# Reading a minibinder interface on a tick dehydrogenase

The target was a putative estradiol 17-beta-dehydrogenase from Ixodes ticks, possibly a single domain of the protein. The site comprised a helical surface of mixed hydrophobic and charged residues, a neighboring strand and the N-terminal tail.

Target sequence: MSLSIVVNSAGIVHNASGVQNVPEAVFDKVIGVNLKGTYLVTKEAVTLMLQKNATGRAILNIASVSGKGGYPFLSAYSASKGAVISFTKSVALEVALKGIRVNTILPGYADTPMTQGTPNATKQRIISTIPMKRMATALEISETIVFMCGPRSTYMTGSSVLVSGGSYL

Starting minibinder, 80 residues: MKIKVVGKTEDGLNLPNHDDEGNPISFDDVRDFLARELPSKIKSYKQVSENVLEIELEDGTEIRVISNGESYVIIIRMPD

Backbone model:
Amino acid sequence: MSLSIVVNSAGIVHNASGVQNVPEAVFDKVIGVNLKGTYLVTKEAVTLMLQKNATGRAILNIASVSGKGGYPFLSAYSASKGAVISFTKSVALEVALKGIRVNTILPGYADTPMTQGTPNATKQRIISTIPMKRMATALEISETIVFMCGPRSTYMTGSSVLVSGGSYL
Amino acid sequence: MKIKVVGKTEDGLNLPNHDDEGNPISFDDVRDFLARELPSKIKSYKQVSENVLEIELEDGTEIRVISNGESYVIIIRMPD
């Protein structure tokens, strides 16, 4: 069995703050974890995938709706996730002839361990801005990941797919 | 020290870089965790950069442990 699918879901967010109040150290950490971390994982995954002549190989990077058009008070996070989108496209073009697909999903607000510590009042404010008026379930996100990595999406590479309940079109 | 798997794919794992008490988890800790959890013994390992540890098992499995500054992503390639 060779390396077939890599899902890069690790990431951090910073406290909501106007850009003038985001410390450089916080900016550097967010870029380091979200962008450099994605680069490091993608680099090692491609290296291992290229060592074998196998087909059906896929890399999926998790970005965010914030990476598509930004989100107020999350400037460093938005920048990092926008860079992940662009980085994904570059790698996808490089490895397309090698049978490796590289895609991104852009989740909106999802019910995951990362968000479970959010105060209920804050959750309800965010939910009120979502056209579908609810968070995505973790299952809804994972089912999209499985589709993007699986045999039913074989012509998709370099794609950025919103999974947002209608948010941030 | 307790290492919790955050995510799992066909070929990979995610582990936090701090334990439940907030203590940092090192590359050595991850290697020792993998030695306990995997059915094959570690043949060799090499820290190839600040953020990447390569591990080879006796059965030919190749592992990459990658730090992104917040967690360890573990990529596993099984032998053919």
């Amino acid at each position: 069995m060779s390396l077939s699918i890599v899902v890069n879901s690790a990431g951090i967010v910073h406290n909501a703050s106007g850009v003038q109040n985001v410390p450089e150290a916080v900016f550097d950490k967010v870029i380091g974890v979200n962008l450099k971390g994605t680069y490091l994982v993608t680099k090692e995954a491609v290296t291992l995938m290229l060592q074998k002549n196998a087909t059906g190989r896929a890399i999926l990077n998790i970005a965010s709706v914030s990476g598509k058009g930004g989100y107020p008070f999350l400037s460093a996070y938005s920048a990092s996730k926008g860079a992940v989108i662009s980085f994904t496209k570059s790698v996808a073009l490089e490895v397309a002839l090698k049978g490796i697909r590289v895609n991104t999903i852009l989740p909106g607000y999802a019910d995951t361990p990362m968000t479970q510590g959010t105060p209920n009042a804050t959750k309800q404010r965010i939910i009120s801005t979502i056209p579908m008026k609810r968070m995505a379930t973790a299952l809804e996100i994972s089912e999209t990941i499985v589709f993007m990595c699986g045999p039913r999406s074989t012509y998709m590479t370099g794609s950025s797919v919103l999974v947002s309940g209608g948010s941030y079109l | 020290m307790k290492i919790k798997v955050v995510g799992k794919t066909e070929d990979g794992l995610n582990l936090p870089n701090h334990d439940d008490e907030g203590n940092p988890i090192s590359f050595d800790d991850v290697r020792d965790f993998l030695a306990r959890e995997l059915p094959s013994k570690i043949k060799s390992y090499k820290q190839v950069s600040e953020n990447v540890l390569e591990i080879e098992l006796e059965d030919g499995t190749e592992i990459r442990v990658i730090s992104n500054g917040e967690s360890y992503v573990i990529i596993i390639r099984m032998p053919d």

The binder faced this site with several strands and their adjoining loops. Each mutant was compared with the parent, meaning the best design up to that point, and every edit was to the binder. All structures and binding effects were computed, and none was tested by experiment.

## Mutant 1: Arg77→Ala

Following Arg77→Ala, predicted binding was enhanced. From strand 6, the arginine had touched target Ser2, Leu3 and Leu48 and hydrogen-bonded to Gln51. Alanine kept only Leu48, but the binder shifted, bringing its Met1 against target Lys52 and its Val5 against target Val6. Removing bulk may have let it settle more comfortably. This mutant became the parent.

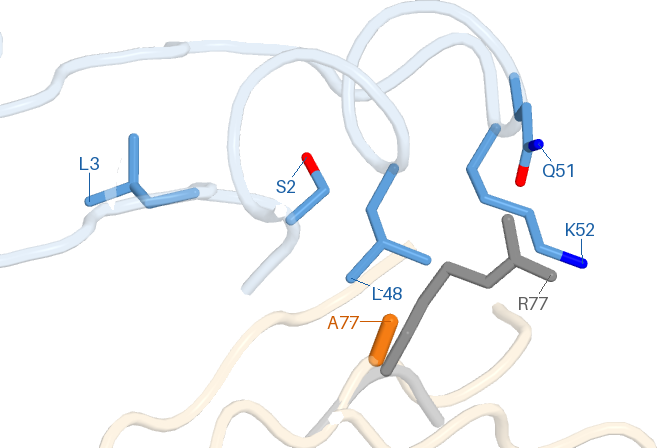
Arg77→Ala, with the old side chain gray, the new one orange, and target Ser2, Leu3, Leu48, Gln51 and Lys52 blue. Dashes in these pictures mark polar contacts in a single prediction; the text follows the consensus of the predictions, so the two can differ.

## Mutant 2: Ile75→Glu

Versus the parent, Ile75→Glu was predicted to bind far worse. The isoleucine, on strand 6, had rested against target Glu44, Ala45 and Leu48, and the mutant could not be placed reliably. Burying a negative charge beside target Glu44 was probably costly.

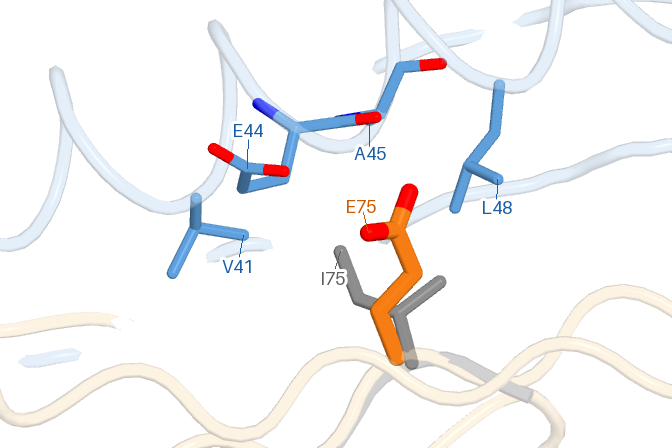
Ile75→Glu laid onto the parent's pose, with target Val41, Glu44, Ala45 and Leu48.

## Mutant 3: Glu70→Asn

For Glu70→Asn, the computed binding outlook was positive. This loop residue lost its salt bridge to target Lys29 but stayed against Ile12 and Val33. The binder moved again, giving up the contacts its Met1 and Val5 had gained. These losses did not explain the improvement, though they suggested the bridge was dispensable. Asn70 joined Ala77 in the parent.

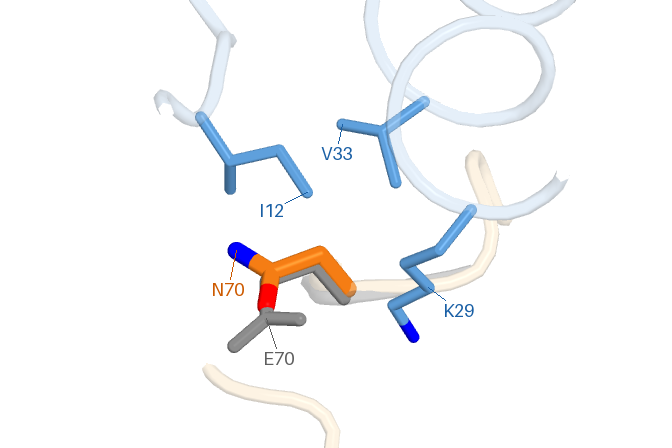
Glu70→Asn, with target Ile12, Lys29 and Val33.

## Mutant 4: Glu62→Lys

When Glu62→Lys was put into strand 5, predicted affinity fell. Glutamate had touched target Met1 and Leu48; lysine kept Leu48, lost Met1 and hydrogen-bonded to Gln51. A positive charge near target Lys52 may have outweighed the new bond. The parent kept Glu62.

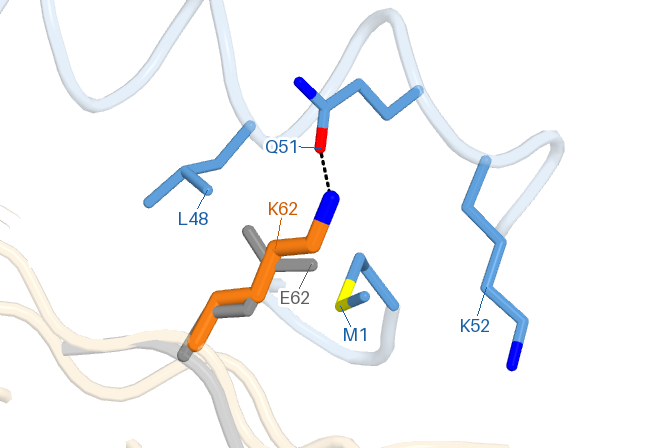
Glu62→Lys, with target Met1, Leu48, Gln51 and Lys52.

## Mutant 5: Glu10→Tyr

Following Glu10→Tyr, modeled binding was reduced. The loop glutamate had made no consistent contact, whereas tyrosine reached target Thr112, outside the main site. That added contact did not account for the decline, and the edit was dropped.

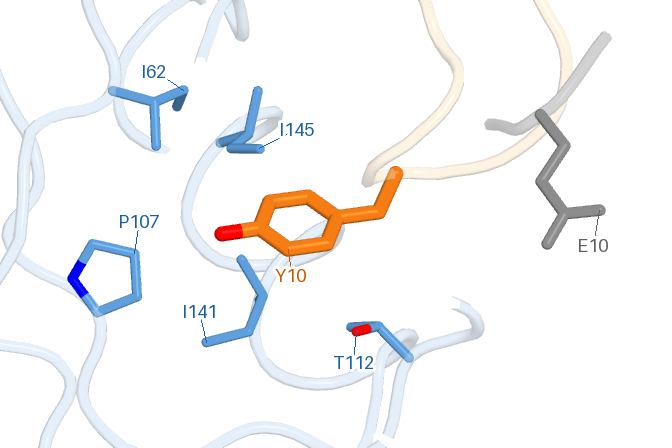
Glu10→Tyr, with the parent laid onto the new pose, and target Ile62, Pro107, Thr112, Ile141 and Ile145.

## Mutant 6: Arg64→Glu and Ile66→Arg

Versus the parent, Arg64→Glu with Ile66→Arg was expected to bind far worse. On strand 5, Arg64 had formed a salt bridge with target Glu44 and leaned on Leu48, while binder Ile66 covered target Leu40, Val41 and Glu44. No dependable binding arrangement emerged. Repulsion from target Glu44, a charge on the hydrophobic patch, or both could have been responsible.

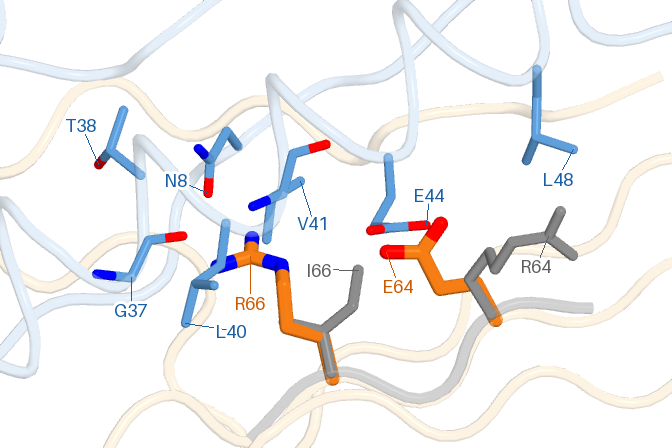
Arg64→Glu and Ile66→Arg laid onto the parent's pose, with target Leu40, Val41, Glu44 and Leu48.

## Mutant 7: Ile76→Lys and Met78→Gln

For Ile76→Lys with Met78→Gln, the predicted binding outlook was about neutral. Either residue at position 76, on strand 6, only grazed target Ser2 and Leu3. Loop position 78 retained its backbone-to-backbone hydrogen bond with target Ser2, so neither side chain seemed to contribute much. The parent stayed unchanged.

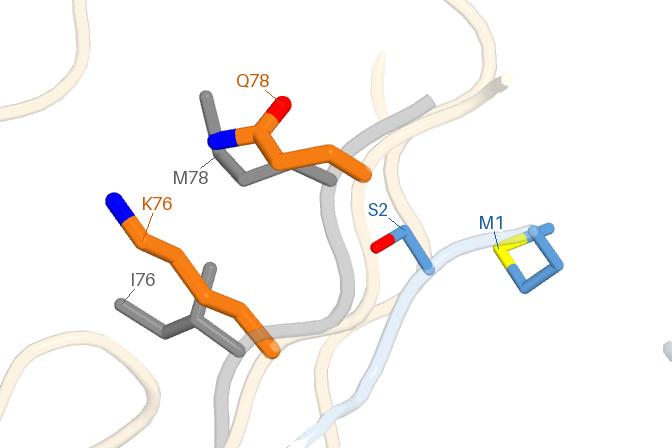
Ile76→Lys and Met78→Gln, with target Met1 and Ser2.

## Mutant 8: Asp80→Phe

When Asp80→Phe was put at the binder's C-terminus, computed affinity fell sharply. Aspartate had touched target Met1 and hydrogen-bonded to its backbone, while phenylalanine found no lasting partner. The edit may have traded a polar tether for an exposed hydrophobic ring.

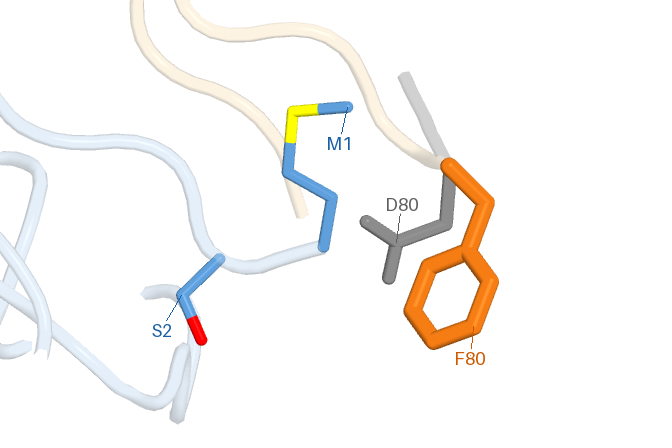
Asp80→Phe, with target Met1 and Ser2.

## Mutant 9: Arg64→Gly and Ala77→Val

Following Arg64→Gly and Ala77→Val, predicted binding was greatly reduced, and the binder's placement became uncertain. Glycine removed the side chain that had paired with target Glu44 and covered Leu48, and it also tends to destabilize strands. Valine added bulk where alanine had met target Met1 and Leu48. Their effects could not be separated.

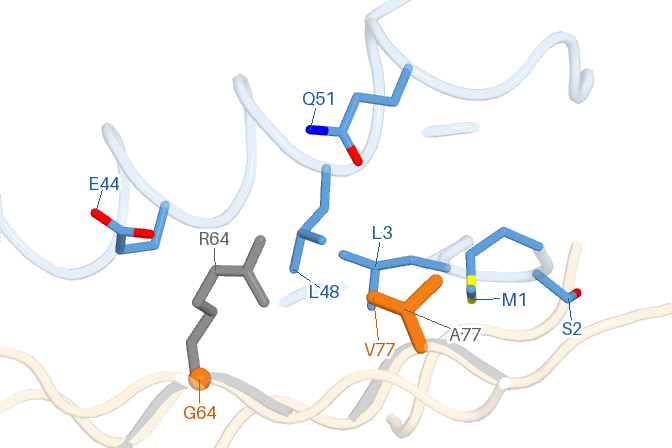
Arg64→Gly and Ala77→Val laid onto the parent's pose, with target Met1, Glu44 and Leu48.

## Mutant 10: Ile75→Ser and Met78→Leu

Versus the parent, Ile75→Ser with Met78→Leu was predicted to bind far worse, and no convincing complex formed. Small, polar serine probably could not replace isoleucine against target Leu3, Glu44 and Ala45. Binder Met78 had bonded to target Ser2 through its backbone, making that edit the less likely cause, although neither was tested alone.

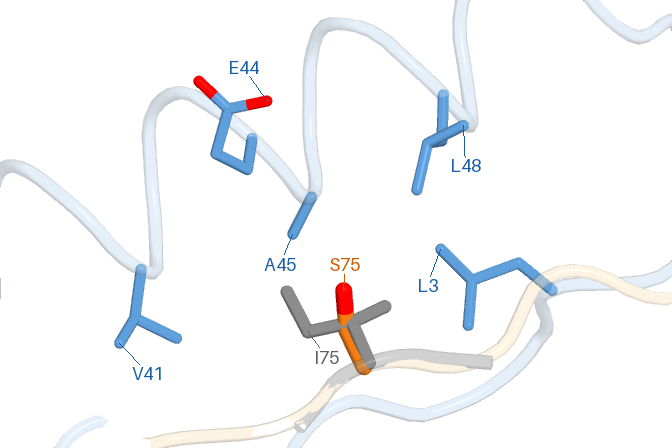
Ile75→Ser laid onto the parent's pose, with target Leu3, Glu44 and Ala45.

## Mutant 11: Ile75→Met and Met78→Glu

For Ile75→Met with Met78→Glu, the modeled binding outlook was strongly negative. Met75 kept target Glu44 and Ala45 but exchanged Leu3 for Val6 and Val41. Binder Glu78 lost the backbone bond to target Ser2 and only brushed Met1. The binder shifted: its Val5 met target Val6, but its Glu62 and Ala77 left target Leu48, and its Asn70 left target Ile12. Either edit could have driven this rearrangement.

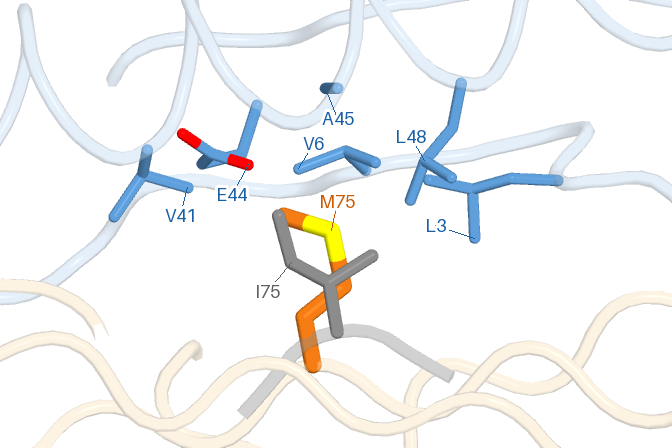
Ile75→Met, with target Leu3, Val6, Val41, Glu44, Ala45 and Leu48.

## Mutant 12: Glu62→His and Arg64→Lys

When Glu62→His and Arg64→Lys were put into strand 5, predicted affinity fell steeply. Histidine lost glutamate's contacts with target Met1 and Leu48. Lysine, like arginine, touched target Leu48 and formed a salt bridge with Glu44. Preserving that bridge was apparently insufficient, though the blame could not be assigned to one edit.

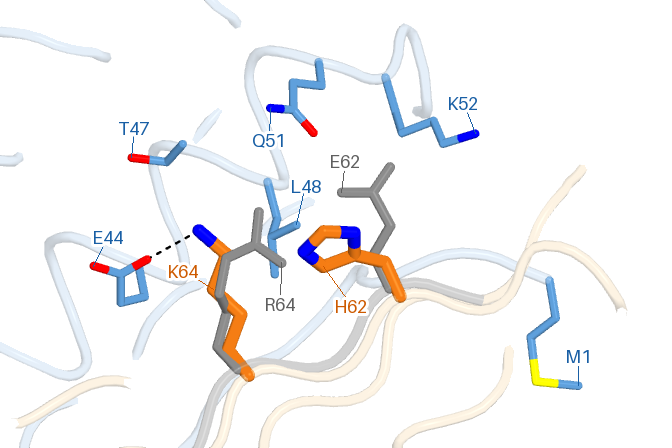
Glu62→His and Arg64→Lys, with target Met1, Glu44 and Leu48.

## Mutant 13: Ile75→Tyr

Following Ile75→Tyr, computed binding was greatly reduced, with no trustworthy placement on the target. The space that isoleucine had filled among target Leu3, Glu44 and Ala45 was probably ill-suited to a large, rigid ring with a polar tip.

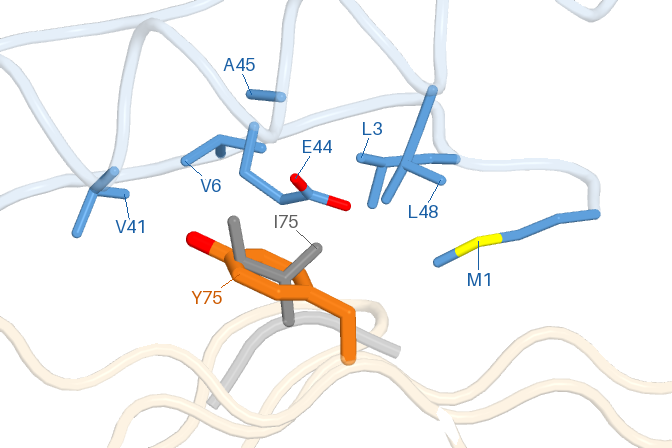
Ile75→Tyr, with target Leu3, Val6, Val41, Glu44, Ala45 and Leu48.

## Mutant 14: Asn68→Ser

Versus the parent, still mutant 3, Asn68→Ser was expected to bind far worse. The loop asparagine had rested on target Val33, and the mutant found no well-defined position. That contact hardly explained so large an effect; asparagine may also have supported the loop's shape.

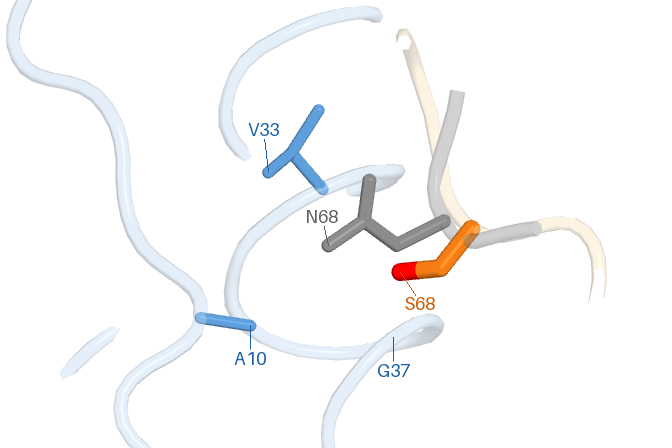
Asn68→Ser, with target Ala10, Val33 and Gly37.

## Mutant 15: Gly12→Met and Ile75→Leu

For Gly12→Met with Ile75→Leu, the predicted binding outlook was positive. Glycine on strand 2 had made no stable contact, whereas methionine reached target Val6 and Val7. Binder Leu75 kept target Glu44 and Ala45 and traded Leu3 for Val6 and Leu48, while binder Asn68 left target Val33. Broader hydrophobic coverage plausibly helped, but neither edit could be credited alone. Both were kept.

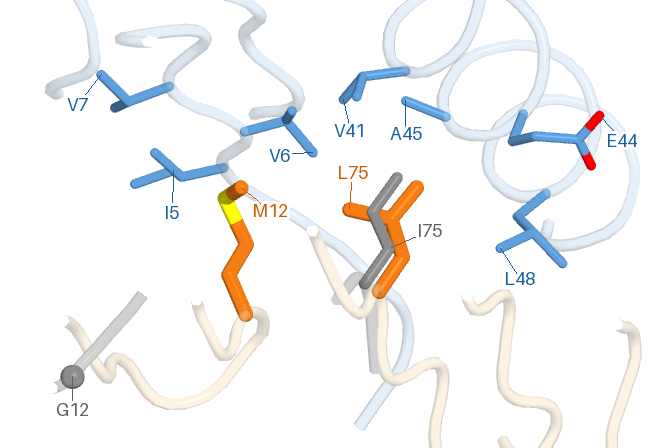
Gly12→Met and Ile75→Leu, with target Val6, Val7, Glu44, Ala45 and Leu48.

## What the target wanted from a binder

Mutant 15 was the best design, carrying Gly12→Met, Glu70→Asn, Ile75→Leu and Arg77→Ala. Its interface was modeled with confidence, and its predicted binding far surpassed that of the start.

Final sequence: MKIKVVGKTEDMLNLPNHDDEGNPISFDDVRDFLARELPSKIKSYKQVSENVLEIELEDGTEIRVISNGNSYVILIAMPD

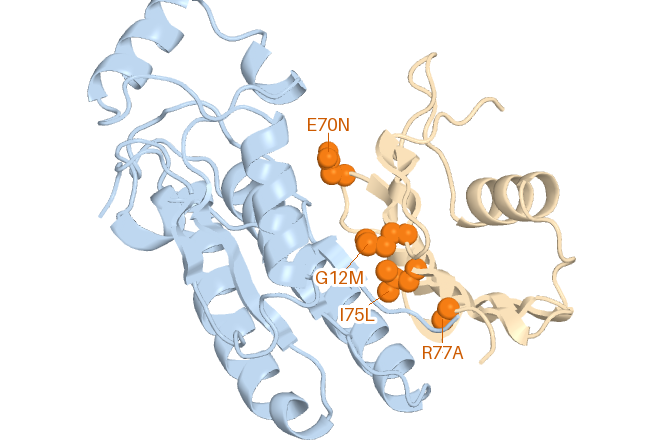
The final complex, with the target pale blue, the binder pale orange and side chains differing from the start as orange spheres.

The predictions favored aliphatic side chains at binder positions 66, 73 and 75, covering the target's helical surface from Leu40 to Leu48. They favored isoleucine or leucine at 75, the latter paired with Met12 reaching the target's strand. Around this center, they preferred Arg64 opposite target Glu44, small alanine at 77 and neutral asparagine at 70.

They disfavored glutamate or tyrosine at binder position 75, lysine at 62, tyrosine at 10, and every pair of edits that replaced Arg64. They also argued for keeping binder Asn68 and Asp80, even though neither made a steady contact in the final model.